A tyrosine on one of the target's helices sat between two loops of the starting antibody, with a leucine resting against it and a threonine offering a hydrogen bond. The target was a bacterial UPF0033 domain-containing protein, possibly just one domain of it, and the binder was an antibody Fv. All structures and binding outcomes here were computed, and none was measured.

Target sequence: MIKIDCLGYSCPIPVIKLKQKHSLIMEGEEILLVTDHNLAVENIEYYCNLNKFKCSSEEVIDGVWEITISK

Starting binder: VH: EVQLVQSGAEVKKPGSSVKVSCKASGGSLSLKASSWVRQAPGQGLEWMGAIILALGVINYAQKFQGRVTITADESTSTAYMELSSLRSEDTAVYYCARTPYKPDQTAYWGQGTLVTVSS VL: NFMLTQPHSVSESPGKTVTISCTRSSGDIGLHYVQWYQQRPGSAPTTVIYEDSKRPSGVPDRFSGSIDSSSNSASLTISGLKTEDEADYYCQSSDVFTPLGIFGGGTKLTVL

Structure prediction before any mutation:
Amino acid sequence: MIKIDCLGYSCPIPVIKLKQKHSLIMEGEEILLVTDHNLAVENIEYYCNLNKFKCSSEEVIDGVWEITISK
Amino acid sequence: EVQLVQSGAEVKKPGSSVKVSCKASGGSLSLKASSWVRQAPGQGLEWMGAIILALGVINYAQKFQGRVTITADESTSTAYMELSSLRSEDTAVYYCARTPYKPDQTAYWGQGTLVTVSS
Amino acid sequence: NFMLTQPHSVSESPGKTVTISCTRSSGDIGLHYVQWYQQRPGSAPTTVIYEDSKRPSGVPDRFSGSIDSSSNSASLTISGLKTEDEADYYCQSSDVFTPLGIFGGGTKLTVL
């Protein structure tokens, strides 16, 4: 599992950092991304939908989301 | 209910430019991705490019690279497509389309804008 | 950088079943969603299948979509053909960063 810490980053930076791992996701790696921007969750869900990636999100504390991405 | 409303038909001379607008209204559909597709008379659908704000990407079909510019104004929920150096072969209906933000939703299409290029 | 190839035309009688193919030239068709659009003359395209096999509200269940990884193709199947199904049909698929990207050349369906 690869962790991507996106706390404090605004859109589109969190999805850009996820895109840098695209080939690793295709190889079967699981990604855990952490963000404090609700719009980043939506953008990452869009990216996952375009690529048929599994994507689940959870607000783990107020204003902080963990997103799990896999093939 | 989301509606995509495009600007009206235009008649252009060869060598000029055209800028078509596409405004979203109604519903909660975000302007996160806008695609532009054209259809010449009697021909199929041809993808021109997209602006994908959700991914931080603007992507153009190679055929239109250098002639097409796609922009968006999120504050007005409007996307724009500008095609320069117009030729008679650019006579077509130009459609905007938007993909929804969420899975399990379909794309929305504008009504189309006829652009006629004649001398 | 891929093409989607469809037959130029297909025809079939009312009440019968037709299948329209859509073959992807490179890359695995299964890695991105396929959409199917119906277009009548003078009208904008409308979606009949999205996300490979899902139907929008108002599209009858006689429309179905499928993916065949072994032939790298998608198919639109219309059963119980009606004269109102006579239209042009386009498949569409994407790459990583091309939503509403590449279209097939279109198939004219005639209901005889």

Numbering runs sequentially along each chain. The heavy chain met that tyrosine, Tyr46, while the light chain gathered around target Asn49 to Lys52. Each mutant was built on and compared with the baseline, the best design up to that point.

## Light-chain Gly30 and His32

The first mutant changed light-chain glycine 30 to tryptophan and histidine 32 to glutamate, both in CDR-L1. The glycine's backbone had hydrogen-bonded to target Lys52, while the histidine had bonded to the backbone of target Leu50 and leaned on Asn51. Together, the edits were predicted to strongly disfavor binding. No reliable pose emerged, and neither edit could be blamed alone.

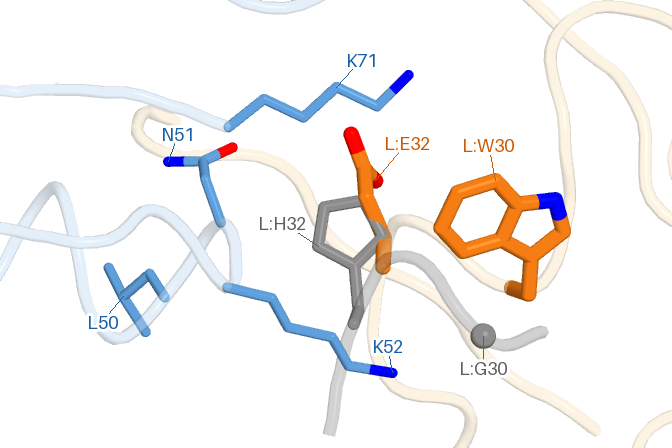
Light-chain glycine 30 to tryptophan and histidine 32 to glutamate, with old side chains gray, new ones orange, and target Leu50, Asn51, Lys52 and Lys71 blue. Throughout, dashed lines are the polar contacts of just the one model drawn; the description keeps to bonds found in a majority of the models.

## Light-chain Tyr33

Changing light-chain tyrosine 33 to aspartate removed a CDR-L1 ring that lay against target Asn49 and Lys52. Following the edit, the modelled complex showed severely impaired binding. Its geometry was uncertain, but a short carboxylate probably could not replace the ring's broad surface.

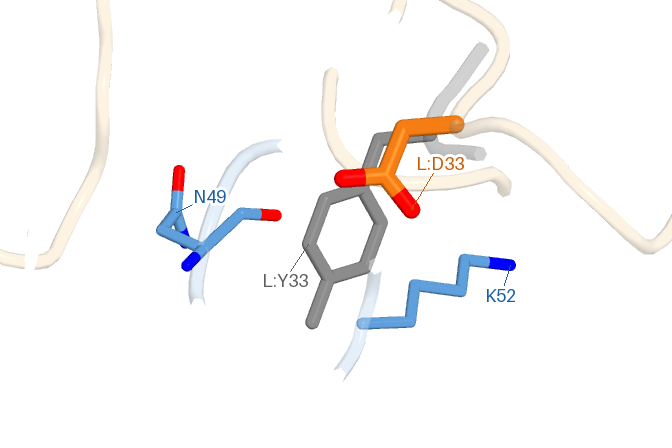
Light-chain tyrosine 33 to aspartate, overlaid on the earlier pose beside target Asn49 and Lys52.

## Heavy-chain Leu55 and Tyr101

This mutant paired heavy-chain leucine 55 to tryptophan in CDR-H2 with tyrosine 101 to histidine in CDR-H3. The leucine had nestled against target Val15, Tyr46 and Tyr47, its backbone bonding to Lys19, and the tyrosine had touched target Glu42. With both edits, predicted binding was comparable. Tryptophan added target Asn43 and Leu50 but lost the Lys19 bond, while histidine only grazed Tyr46. Gains and losses may have cancelled.

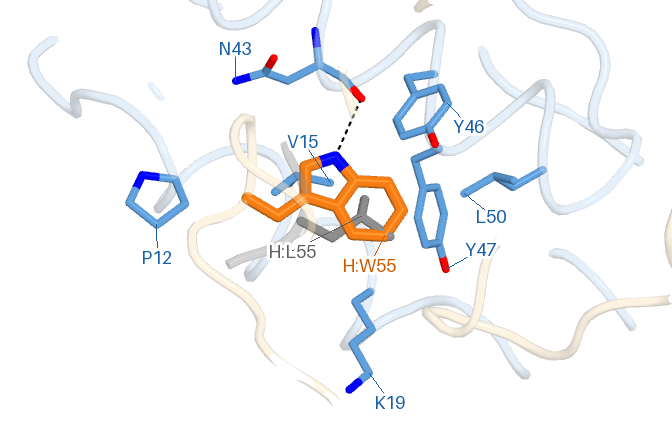
Heavy-chain leucine 55 to tryptophan among target residues including Val15, Asn43, Tyr46, Tyr47 and Leu50.

## Heavy-chain Gly56

Heavy-chain glycine 56 to aspartate altered a CDR-H2 residue that just brushed target Pro12. Modelled engagement remained about steady. The aspartate settled against that proline, apparently to little benefit.

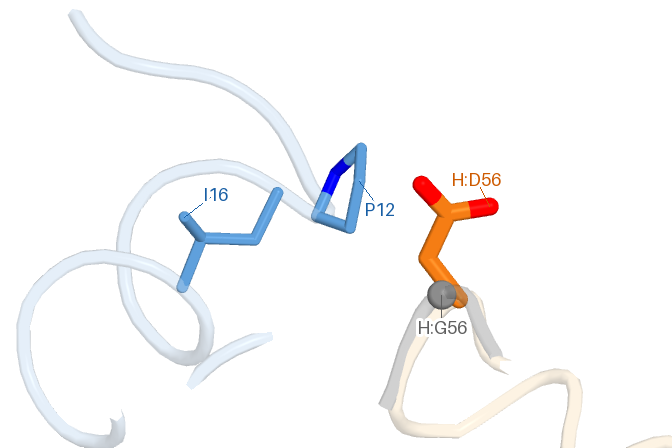
Heavy-chain glycine 56 to aspartate near target Pro12 and Ile16.

## Heavy-chain Leu55

Heavy-chain leucine 55 to glutamine put an amide where leucine had met target Val15, Tyr46 and Tyr47. Against the baseline, predicted binding was weaker. No dependable pose was found, though this greasy patch plausibly preferred a nonpolar partner.

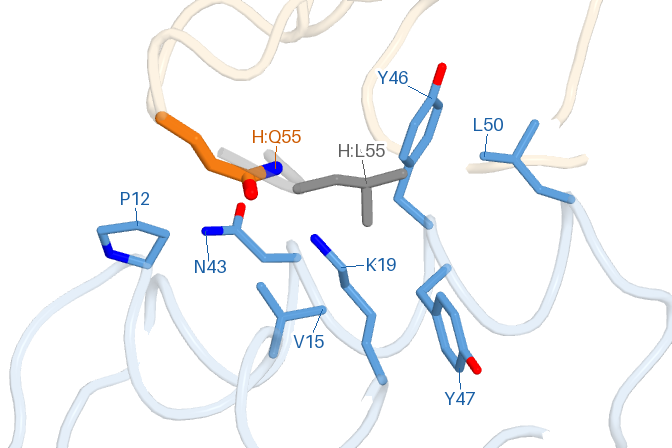
Heavy-chain leucine 55 to glutamine, overlaid on the earlier pose near target Val15, Lys19, Tyr46 and Tyr47.

## Light-chain Leu31 and Tyr33

Light-chain leucine 31 to glutamate came with tyrosine 33 to lysine. In CDR-L1, the leucine had rested on target Met26, and the tyrosine on Asn49 and Lys52. The mutant was computed to bind far less strongly than the baseline and could not be placed with confidence. Losing the ring may have been enough, but the edits were not separated.

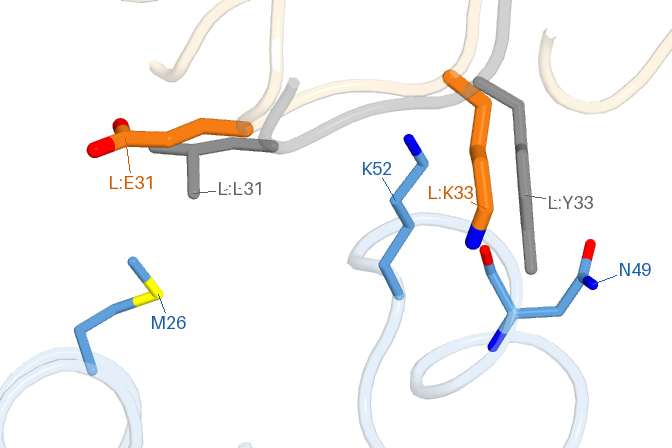
Light-chain leucine 31 to glutamate and tyrosine 33 to lysine, overlaid on the earlier pose with target Met26, Asn49 and Lys52.

## Light-chain Gly30

Light-chain glycine 30 to arginine added a long side chain where the backbone had bonded to target Lys52. The edit was predicted to disfavor binding. The contacts were unresolved, but the loop may have needed glycine's flexibility, or the lysine may have repelled the new charge.

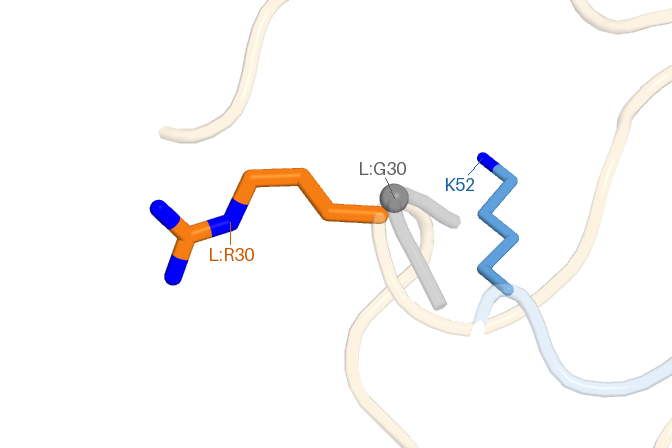
Light-chain glycine 30 to arginine beside target Lys52.

## Light-chain Pro99

Light-chain proline 99 to tyrosine replaced a CDR-L3 residue that skimmed target Leu50. Afterward, the complex showed essentially unchanged computed binding. The tyrosine found no lasting contact, so its extra bulk seemed to go unused.

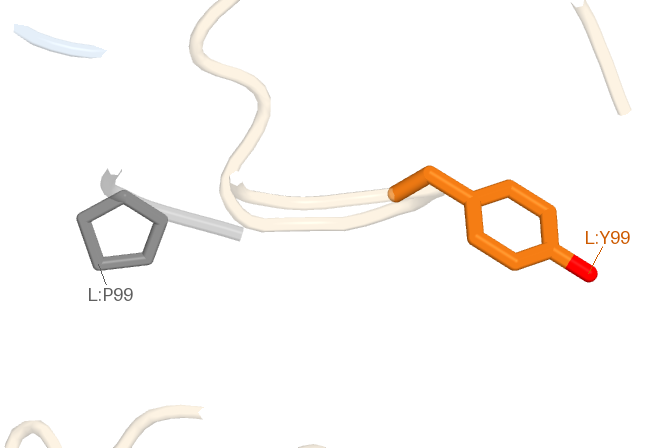
Light-chain proline 99 to tyrosine, with the old binder overlaid on the new pose and no target residue close enough to draw.

## Heavy-chain Gly56 and light-chain His32

Heavy-chain glycine 56 to aspartate was combined with light-chain histidine 32 to glutamate. The glycine had grazed target Pro12, and the histidine had engaged Leu50 and Asn51. With these edits, binding was expected to be poorer, and no trustworthy pose appeared. Because the aspartate alone had been neutral, the likely cause was the histidine edit, perhaps because glutamate could not donate its hydrogen bond.

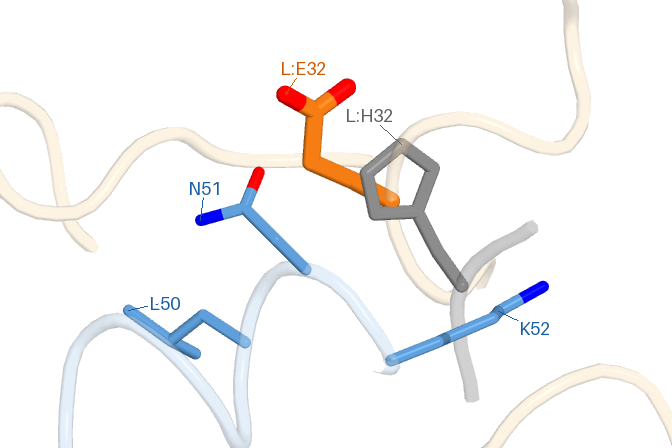
Light-chain histidine 32 to glutamate near target Leu50, Asn51 and Lys52.

## Light-chain Tyr33 again

Light-chain tyrosine 33 to glutamate swapped the ring on target Asn49 and Lys52 for a longer acid than aspartate. Predicted engagement faded sharply, leaving no credible pose. Every mutant with a charge here had fared badly, suggesting that the ring's packing mattered more than charge pairing.

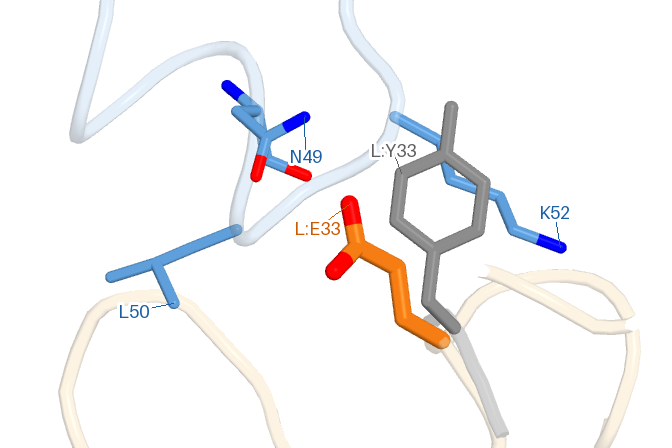
Light-chain tyrosine 33 to glutamate, overlaid on the earlier pose with target Asn49, Leu50 and Lys52.

## Heavy-chain Tyr101

Heavy-chain tyrosine 101 to isoleucine removed the ring lying on target Glu42. Against the baseline, modelled binding was roughly equivalent. Isoleucine reached both Glu42 and Tyr46, but heavy-chain Leu55 lost its backbone bond to target Lys19, possibly an even trade.

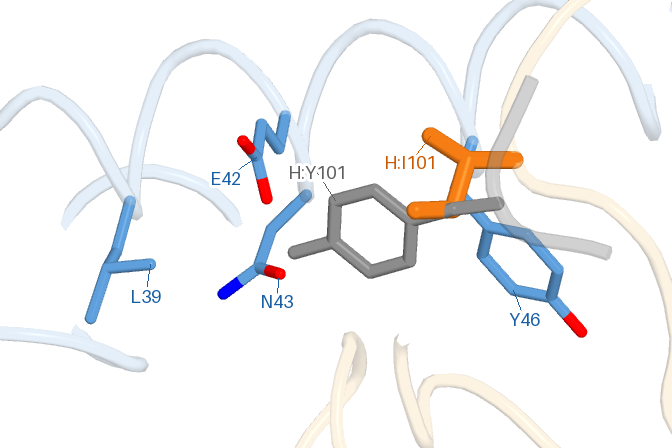
Heavy-chain tyrosine 101 to isoleucine near target Leu39, Glu42, Asn43 and Tyr46.

## Light-chain Val34

Light-chain valine 34 to alanine trimmed a CDR-L1 residue with no persistent target contact. The mutant was predicted to bind about as strongly as the baseline, which was still the starting design. Alanine made no lasting contact either, which probably explained the indifference.

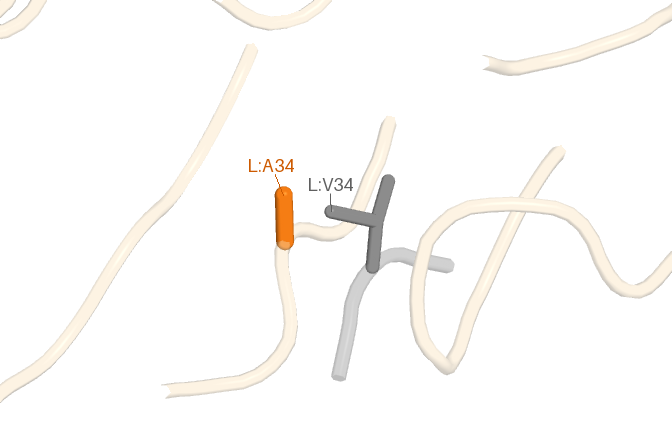
Light-chain valine 34 to alanine, with no target residue near enough to show.

## Heavy-chain Leu55 again

Heavy-chain leucine 55 to phenylalanine brought a ring to the leucine's seat on target Val15, Tyr46 and Tyr47. The edit was predicted to favor binding, and this mutant became the baseline. Phenylalanine kept those contacts and added Leu50, although the backbone bond to Lys19 disappeared. It may have filled the patch better than leucine, without glutamine's polarity or tryptophan's bulk, though tryptophan was never tested alone.

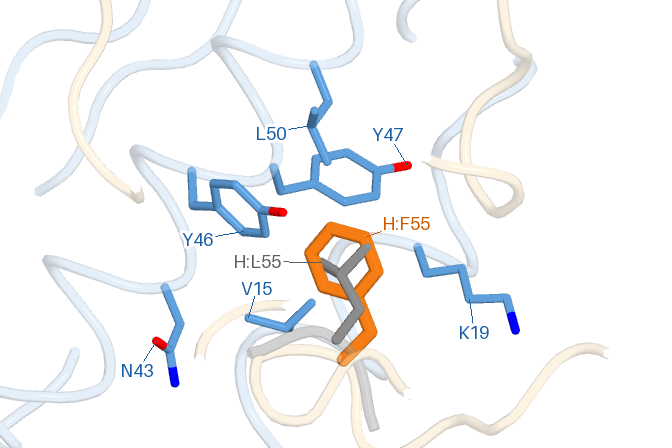
Heavy-chain leucine 55 to phenylalanine among target residues including Val15, Tyr46, Tyr47 and Leu50.

## Light-chain Leu31

Light-chain leucine 31 to aspartate replaced the residue resting on target Met26 with a short acid. Following the edit, the complex showed greatly improved predicted binding and became the baseline.

The aspartate only brushed target Met26, Leu50, Asn51 and Lys52. Light-chain His32 traded its bond to the target Leu50 backbone for one to Asn51, and light-chain Pro99 settled onto target Tyr46. These shifts did not clearly explain so large a gain, though attraction to Lys52 may have helped. Any similar benefit from the earlier glutamate could have been masked by the accompanying loss of light-chain Tyr33.

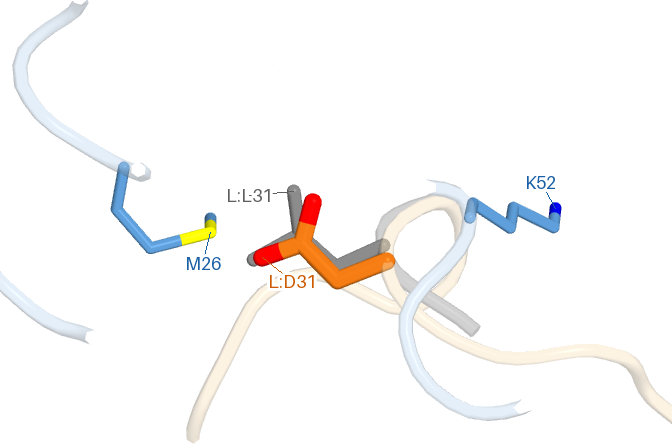
Light-chain leucine 31 to aspartate near target Met26 and Lys52.

## Heavy-chain Pro100 and Tyr101

In CDR-H3, heavy-chain proline 100 to alanine accompanied tyrosine 101 to asparagine. The proline had lacked a stable target contact, while the tyrosine had lain on target Glu42. With both edits, binding was expected to be better, and both joined the baseline. Each new residue merely grazed target Tyr46, so contacts did not account for the gain, and neither edit could claim it alone.

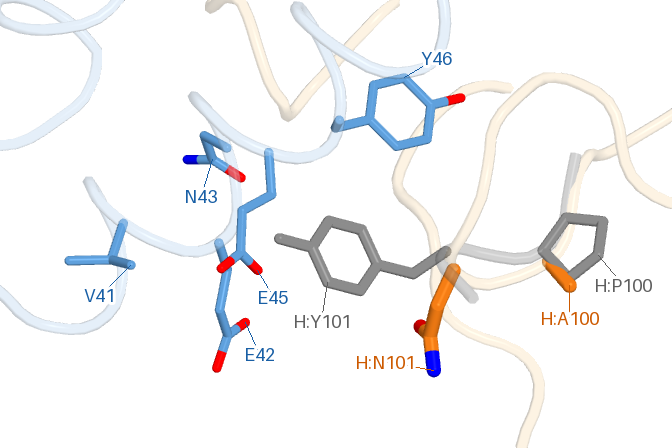
Heavy-chain proline 100 to alanine and tyrosine 101 to asparagine near target Glu42, Asn43, Glu45 and Tyr46.

## Heavy-chain Pro103

Heavy-chain proline 103 to arginine replaced a CDR-H3 ring tucked against target Tyr46, Asn49 and Leu50. Modelled engagement faded, and the baseline stood. The arginine's backbone and heavy-chain Gln105 each gained a hydrogen bond to target Asn49, but these apparently did not repay the lost packing.

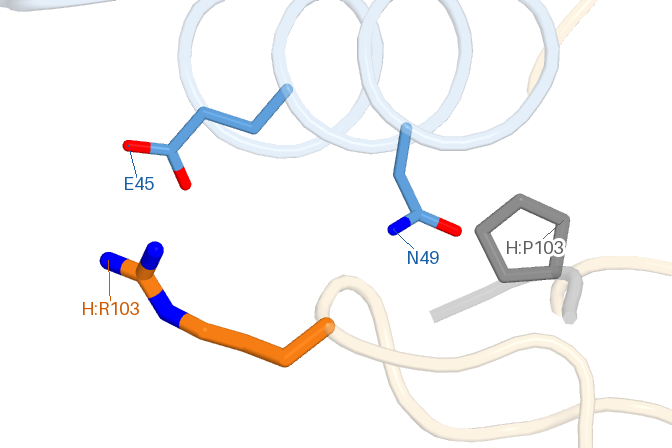
Heavy-chain proline 103 to arginine near target Glu45 and Asn49, with the old binder overlaid on the new pose.

## What the target wanted

The best design carried heavy-chain Phe55, Ala100 and Asn101 with light-chain Asp31. It was predicted to bind far better than the start, through a confidently modelled interface.

Final binder: VH: EVQLVQSGAEVKKPGSSVKVSCKASGGSLSLKASSWVRQAPGQGLEWMGAIILAFGVINYAQKFQGRVTITADESTSTAYMELSSLRSEDTAVYYCARTANKPDQTAYWGQGTLVTVSS VL: NFMLTQPHSVSESPGKTVTISCTRSSGDIGDHYVQWYQQRPGSAPTTVIYEDSKRPSGVPDRFSGSIDSSSNSASLTISGLKTEDEADYYCQSSDVFTPLGIFGGGTKLTVL

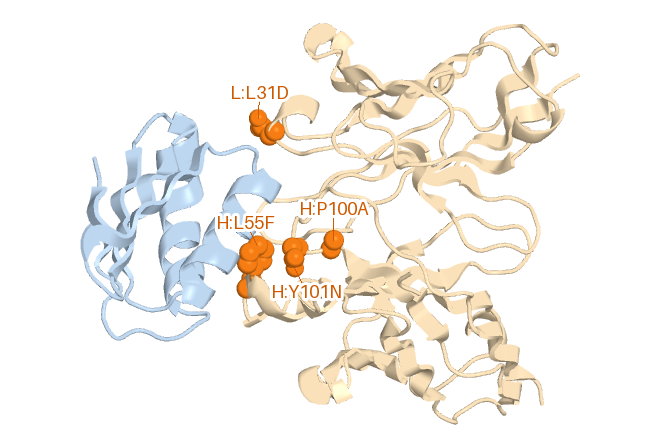
The whole final complex, with the target pale blue, the binder pale orange and side chains that differ from the start as orange spheres.

On the heavy chain, the predictions favored nonpolar packing around target Tyr46 and Leu50, from a phenyl ring at 55 and a compact proline at 103. Polar contacts framed that patch. Heavy-chain Thr99 hydrogen-bonded to target Tyr46, heavy-chain Lys32 formed a salt bridge with target Glu42, and both that lysine and the heavy-chain Ala54 backbone bonded to target Asn43. Alanine and asparagine were favored as a pair at 100 and 101.

On the light chain, they favored surrounding target Lys52 with the Gly30 backbone, the Tyr33 ring, a salt bridge from Asp52 and a short acid at 31. Light-chain His32 again bonded to the target Leu50 backbone in the final model. Light-chain Val96, Phe97 and Pro99 spread nonpolar contact across target Val15, Lys19, His22, Tyr46, Tyr47 and Leu50.

The predictions argued against large side chains at light-chain 30, glutamate at light-chain 32 and charges in place of light-chain Tyr33. They also disfavored giving up nonpolar packing for glutamine at heavy-chain 55 or arginine at heavy-chain 103.